The target is an Immunity protein 40 domain-containing protein from Pseudomonadota.

Target sequence: MTFLPPELALQSISHREIVLPLNAAIEAVDYFASKQIHILGWEGWILAEDGRVGHGSAPQGTTNLEDLSPLDAAELCRQTIPIAAREWSRDHPDSTDRLHFCITILCEPVPKIART

Starting nanobody binder, numbered sequentially along the chain: QLQLQESGPGLVKPSETLSLTCTVSGGSISHVMYYWGWIRQPPGKGLEWIGHIFLSRYPLYNPSLENRVTISVDTSKNQFSLKLSSVTAADTAVYYCARTFVLNPRLTHRGQGTLVTVSS

Predicted structure:
Amino acid sequence: MTFLPPELALQSISHREIVLPLNAAIEAVDYFASKQIHILGWEGWILAEDGRVGHGSAPQGTTNLEDLSPLDAAELCRQTIPIAAREWSRDHPDSTDRLHFCITILCEPVPKIART
Amino acid sequence: QLQLQESGPGLVKPSETLSLTCTVSGGSISHVMYYWGWIRQPPGKGLEWIGHIFLSRYPLYNPSLENRVTISVDTSKNQFSLKLSSVTAADTAVYYCARTFVLNPRLTHRGQGTLVTVSS
Repeated sequence: MTFLPPELALQSISHREIVLPLNAAIEAVDYFASKQIHILGWEGWILAEDGRVGHGSAPQGTTNLEDLSPLDAAELCRQTIPIAAREWSRDHPDSTDRLHFCITILCEPVPKIART
Repeated sequence: QLQLQESGPGLVKPSETLSLTCTVSGGSISHVMYYWGWIRQPPGKGLEWIGHIFLSRYPLYNPSLENRVTISVDTSKNQFSLKLSSVTAADTAVYYCARTFVLNPRLTHRGQGTLVTVSS
């Protein structure tokens, strides 16, 4: 759960991926933007009532954001995630599945700050 | 309501540069939710994506055309343009400008289209 505050990291349904419910996903996007951590994309994941996790009927999301600035990538995610959530809920009104958002970030080392 | 209008010469000589402008009303070309792009349809053939620009600063081009294509933006006029260099008869087509929703490419609004003929 690299690069997240503990409160957000605990909400992830995955040990290896950042996979968060809607409100936590938006907080994570805003956090990554504040740290200039580059978001590479997001995709939807489903948590089934029985605890199984997978893509299922989840939204595809956006990918390949490496050519955008970190702030532009974050803004795209911040705008698209809530729309995808609303559309998914409209299309699945009877579902007991819980929609989550897997957020992929660039894990490059942060440049060292020069000592002055 | 959104309107997209193509303008530019309908006839271009071989080896010259095809240049078109799309004028947009009813929406901002800098909007974070949309790609602004160009597609074409050669006579008797299917649609071919040329490229788009995102946030007025992130172009992406069809790899088969990318060394000849430039898409640029004039935000003050709410316009974006296509330049296709070194044209041949194979570039004769109806050219459309388009707005595409970033989450669903089926949600594409096209202009009326303009025929560009490449002829000696």

All structures and binding outcomes described here are computed predictions, and none has been measured in an experiment.

The first design makes the mutation L55K in the binder's CDR2 loop. The starting design has no reliable placement on the target, so the partners of L55 are unknown. Following L55K, the complex is predicted to be less stable. The lysine variant cannot be placed reliably either, which leaves no contacts to explain the decline. L55 stays.

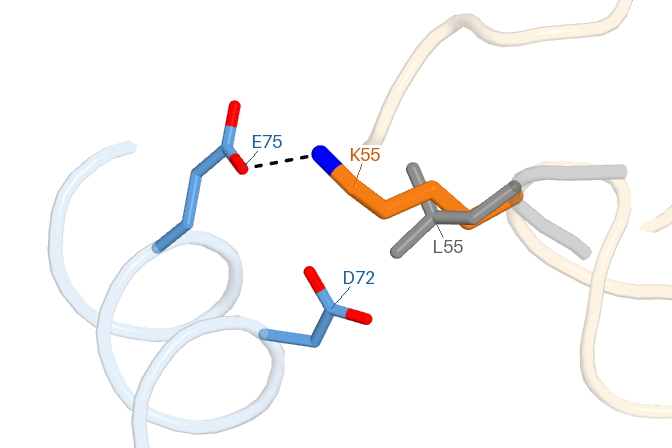
Close-up of L55K with target D72 and E75, showing the old side chain in gray, the new one in orange and target residues in blue. These views use one predicted model apiece and draw its polar contacts as dashes; the text goes by what most predictions agree on, which may be fewer bonds.

L55N replaces the same leucine of the starting design with a small, neutral amide. Predicted affinity declines, and the binding geometry remains uncertain. Both a charged and a neutral polar side chain fare worse than leucine, which suggests that its hydrocarbon character is useful. The starting design remains the best so far.

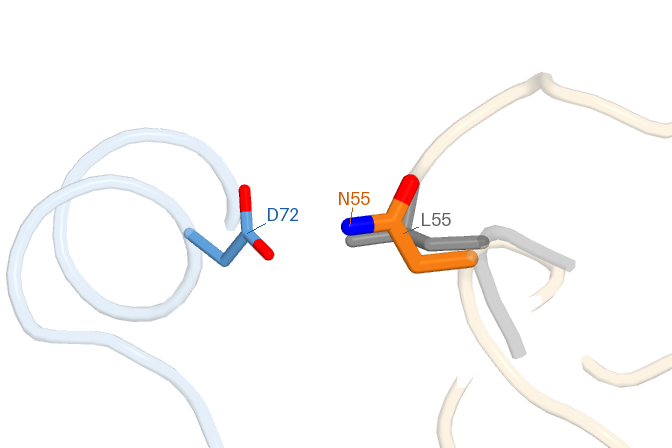
Close-up of L55N with target D72.

V32I adds one carbon to a branched side chain in CDR1, whose contacts in the starting design are likewise undefined. When V32I is introduced, predicted binding improves greatly. The binder now takes a well-defined position, with I32 lying against E75, L76 and Q79 on a target helix. The extra carbon probably helps it reach the leucine and the aliphatic stems of the two polar residues. V32I is carried forward.

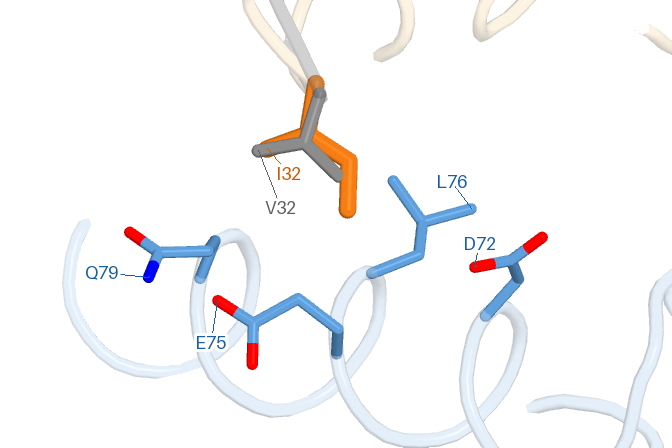
Close-up of V32I with target D72, E75, L76 and Q79.

F54S exchanges an aromatic ring in CDR2 for a small hydroxyl side chain. In the best design so far, F54 rests on target L68 and L76. With F54S, predicted binding deteriorates sharply, and the binder no longer has a dependable position. The ring likely covers a nonpolar patch formed by the two leucines, which serine is too short and polar to do. F54 is retained.

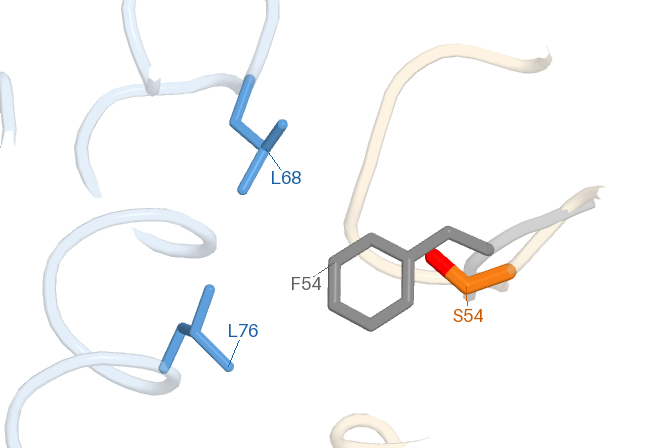
Close-up of F54S with target L68 and L76, the variant laid onto the earlier design's pose.

L103Y puts an aromatic side chain in CDR3, where the leucine touches target T80 and I83. Following L103Y, the modelled complex is much less stable. No trustworthy arrangement of the two proteins emerges, so the tyrosine's contacts cannot be read. Its larger, rigid ring may fit poorly in the space that leucine occupies, and the mutation is set aside.

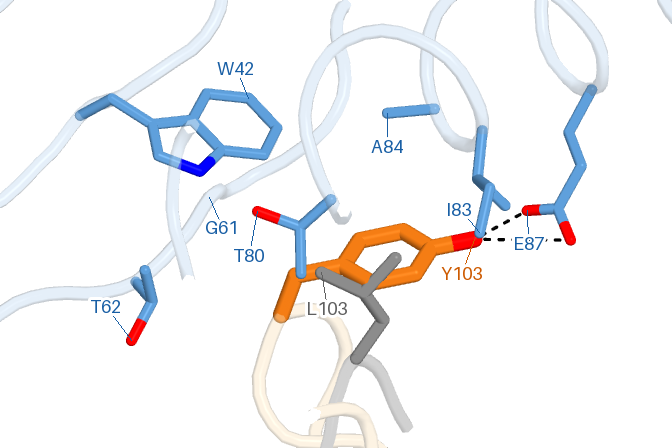
Close-up of L103Y with target residues including G61, T80, I83 and E87.

L103I swaps that same leucine, against target T80 and I83, for its isomer. Predicted affinity falls far below that of the best design so far, and the binder's placement is again uncertain. Isoleucine matches leucine in size and is similarly hydrophobic, but it branches closer to the backbone. Position 103 therefore seems to depend on shape, and it keeps its leucine.

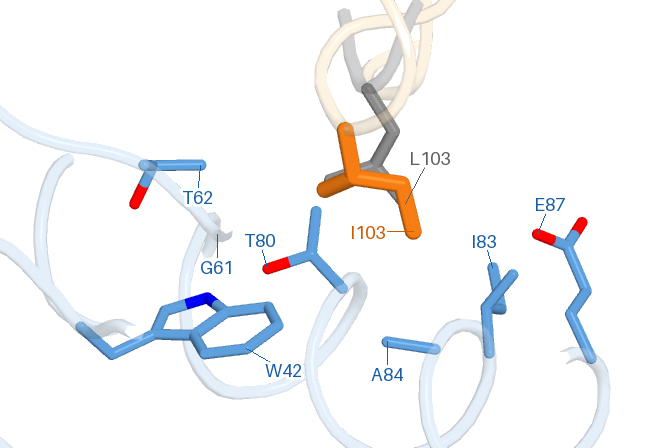
Close-up of L103I with target residues including W42, G61, T80 and I83.

M33L alters a CDR1 methionine that lies across target Q79, T80 and I83. When M33L enters the best design so far, computed binding improves by a wide margin. L33 keeps steady contact only with I83, so the contacts alone do not explain the gain. One possibility is that leucine, with fewer rotatable bonds, gives up less freedom on settling against the helix. M33L is carried forward alongside V32I.

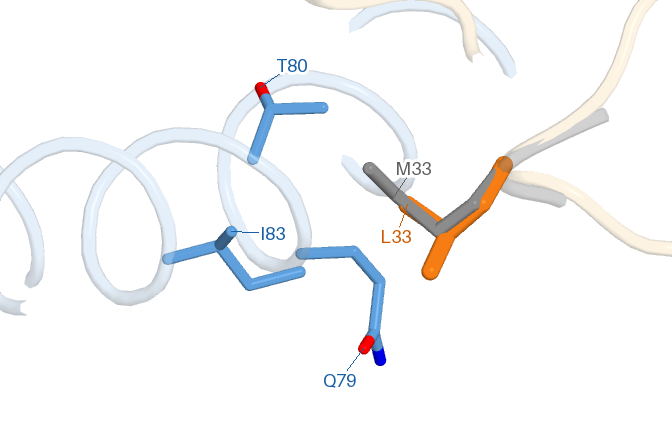
Close-up of M33L with target Q79, T80 and I83.

L55M makes the opposite exchange in CDR2, where L55 now sits against target D72. The result for L55M is weaker predicted binding. Methionine touches the same aspartate, so no change of partner accounts for the loss. A compact, branched side chain may fit here, or support the loop, better than a flexible one. L55 stays.

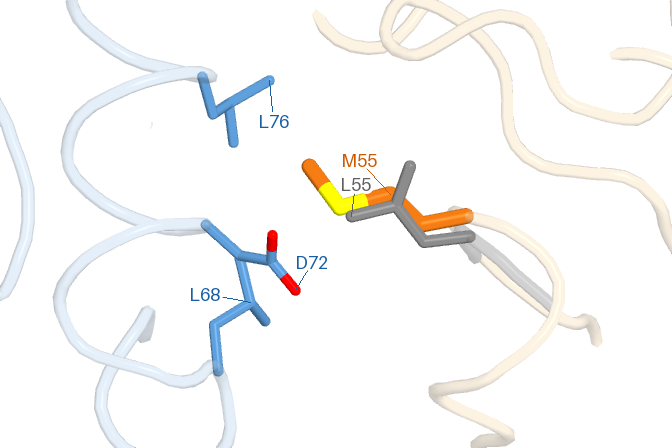
Close-up of L55M with target L68, D72 and L76.

L33V shortens the CDR1 side chain that meets target I83. Following L33V, the complex is expected to be less stable. Valine only grazes target Q79, T80 and I83, and binder L103 also loses its contact with I83. Valine appears too short to seat firmly on this stretch of helix, and leucine is kept.

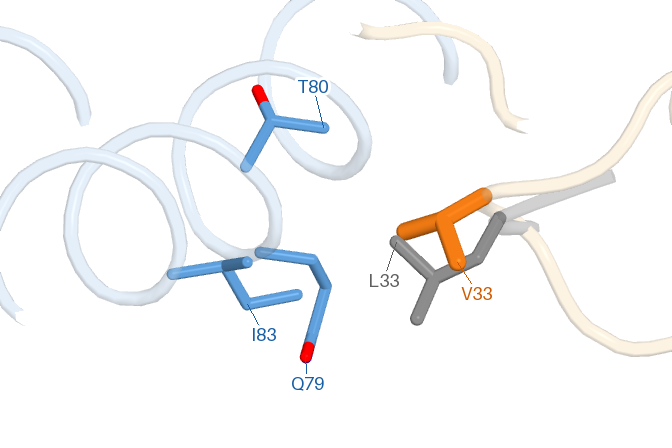
Close-up of L33V with target Q79, T80 and I83.

H31D/L107R places an acid in CDR1 and a base in CDR3. Neither H31 nor L107 has a lasting contact with the target. Predicted affinity rises above that of the best design so far. R107 forms a salt bridge with target E87, D31 finds no steady partner, and binder L103 loses contact with target I83. The new charge pair is a plausible source of the gain, but this design cannot separate the effects of the two mutations. Both are carried forward.

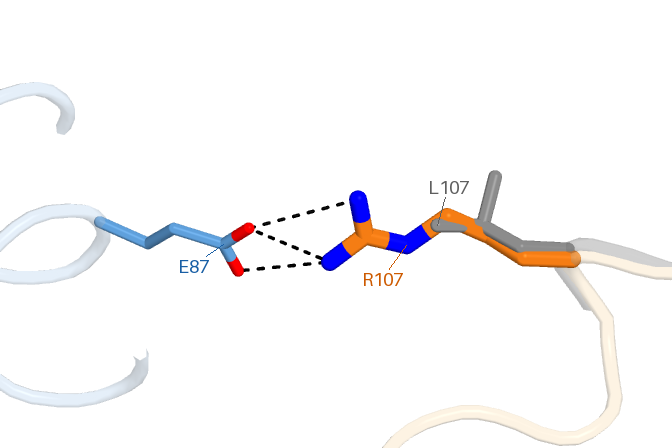
Close-up of L107R with target E87.

I32L moves the branch point of the CDR1 residue that rests on target E75, L76 and Q79. When I32L is introduced, modelled binding declines. Leucine keeps L76 and Q79 but loses E75, while binder L103 gains a contact with target A84. Taken with the valine of the starting design, this suggests that position 32 benefits from both the length of isoleucine and its branch near the backbone. I32 is retained.

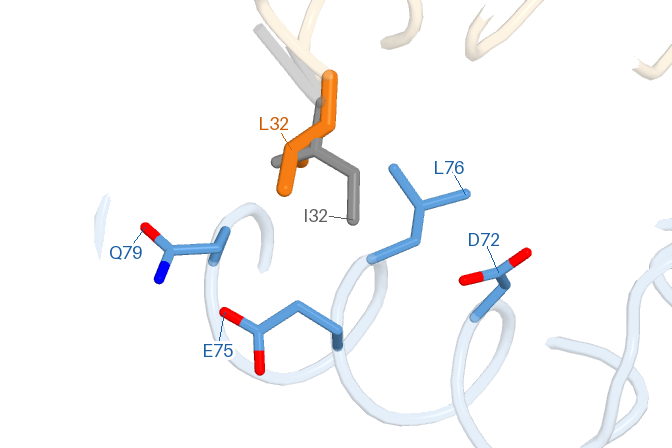
Close-up of I32L with target D72, E75, L76 and Q79.

L55R puts a positive charge where the binder's leucine touches target D72. For L55R, predicted binding deteriorates, even though arginine forms salt bridges with target D72 and E75. These pairs may fail to repay the cost of stripping water from the charges and ordering a long side chain in place of leucine. An acidic neighbor does not always call for a basic residue, and L55 stays.

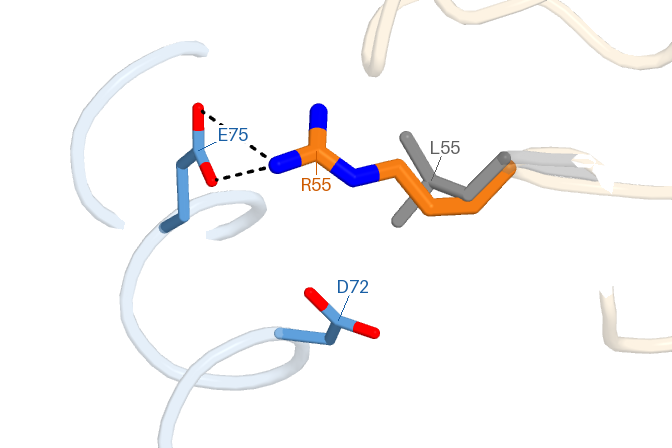
Close-up of L55R with target D72 and E75.

R107G removes the CDR3 side chain that pairs with target E87. Following R107G, the computed complex is less stable. Glycine makes no steady contact, and the return of binder L103 to target I83 does not compensate. Because D31 is still present, the comparison supports a contribution from the arginine itself, although glycine may also loosen the loop. R107 is kept.

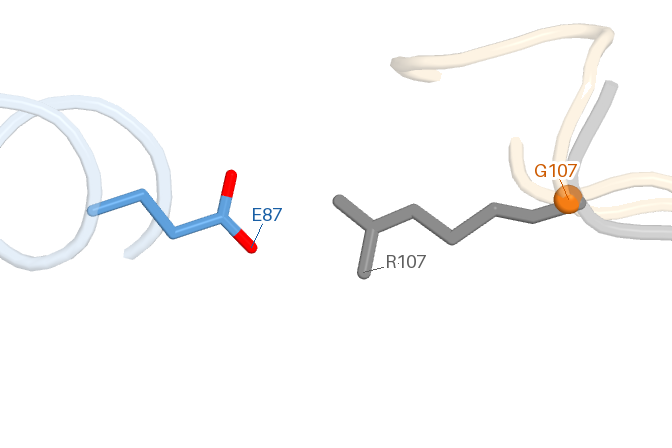
Close-up of R107G with target E87.

L55K/Y58Q changes two CDR2 residues. L55 lies against target D72, while Y58 touches target L68 and D72 and forms hydrogen bonds with D72 and the backbone of S69. Predicted affinity drops steeply from the best design so far. K55 now meets target L68, and Q58 has no persistent partner. Binder R57 loses its salt bridge with target D72, instead touching D67 and hydrogen bonding to the backbone of N64 on the target. The loop's hold around D72 seems to come undone, though this design alone cannot assign the loss to either mutation. Neither is kept.

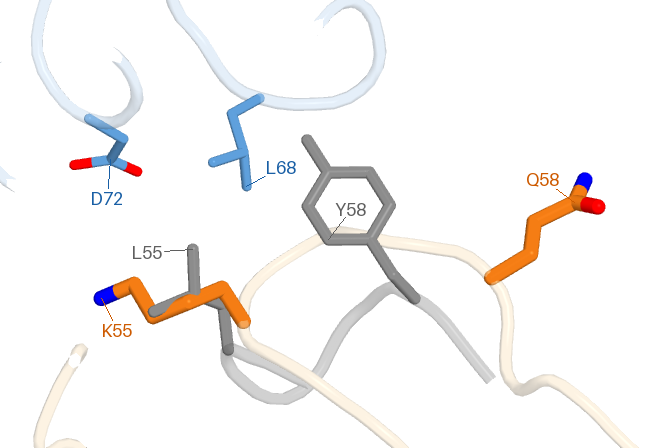
Close-up of L55K/Y58Q with target L68 and D72, the old binder laid onto the new pose.

L103Y/R107H changes two CDR3 residues, the leucine that now rests on target G61 and T80 and the arginine paired with target E87. When both mutations are introduced, predicted binding declines greatly. Y103 keeps G61 and T80, adds I83 and A84, and hydrogen bonds to E87, while H107 makes no steady contact. A broader footprint is thus no guarantee of a better fit. The lost salt bridge and an awkwardly accommodated ring may both contribute, in keeping with the single mutations at these positions. The pair is set aside.

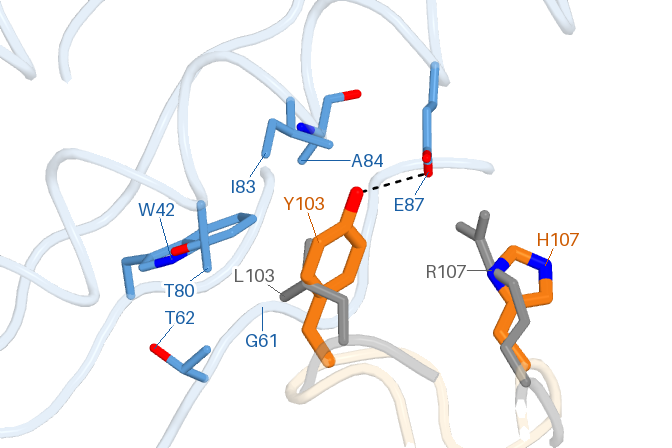
Close-up of L103Y/R107H with target residues including G61, T80, I83, A84 and E87.

Y58Q on its own replaces the tyrosine that engages target L68, S69 and D72, leaving binder L55 in place. With Y58Q, predicted binding deteriorates markedly. Glutamine has no lasting contact with the target, and a new contact between binder R57 and target L68 does not make up for it. This mutation is therefore enough to cause a large loss without L55K. Glutamine can form hydrogen bonds, but it probably lacks the reach and flat surface that let tyrosine bond and pack at once. Y58 stays.

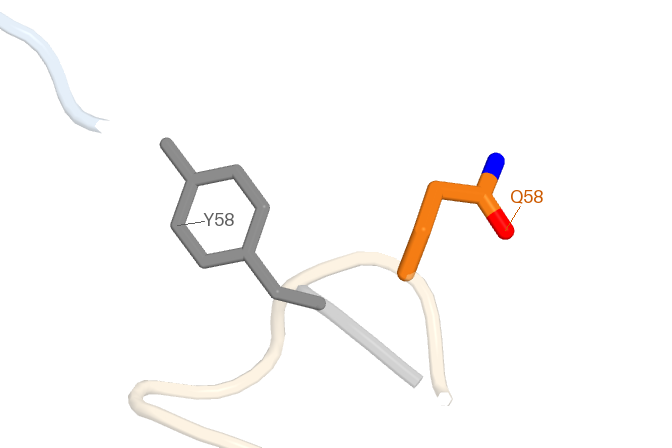
Close-up of Y58Q, the old binder laid onto the new pose, with no target residue near enough to be drawn.

The best design overall carries H31D/V32I/M33L/L107R. It is predicted to bind far better than the starting design, through a confidently modelled interface.

Final sequence: QLQLQESGPGLVKPSETLSLTCTVSGGSISDILYYWGWIRQPPGKGLEWIGHIFLSRYPLYNPSLENRVTISVDTSKNQFSLKLSSVTAADTAVYYCARTFVLNPRRTHRGQGTLVTVSS

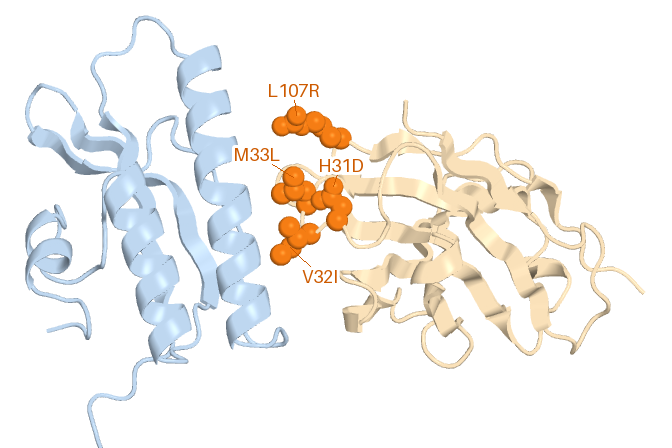
The whole final complex, with the target in pale blue, the binder in pale orange and the side chains that differ from the start as orange spheres.

The predictions favor a binder that meets this target's helical surface with aliphatic side chains of particular shapes. Isoleucine suits binder position 32, against target E75, L76 and Q79. Leucine suits position 33, against target I83, and position 103, against target T80 and the loop residue G61. Farther along the helical surface, arginine at binder position 107 supplies a partner for target E87. Binder D31 makes no steady contact, and its own contribution is unknown.

Around target L68 and D72, the predictions favor keeping both aromatic residues of CDR2. Binder F54 covers target L68 and L76, and binder Y58 combines packing with hydrogen bonds to target D72 and the S69 backbone. Beside them, binder L55 rests against D72 and binder R57 forms a salt bridge with it, although position 57 is not itself varied.

The changes to avoid, on these predictions, are smaller polar replacements for the rings at 54 and 58, tyrosine at 103, removal of the arginine at 107, and polar, basic or more flexible side chains at 55. Conservative exchanges also need care, since valine or leucine at 32, methionine or valine at 33 and isoleucine at 103 all give weaker predicted binding. On this surface, the fit of each side chain appears to matter more than how many target residues it touches.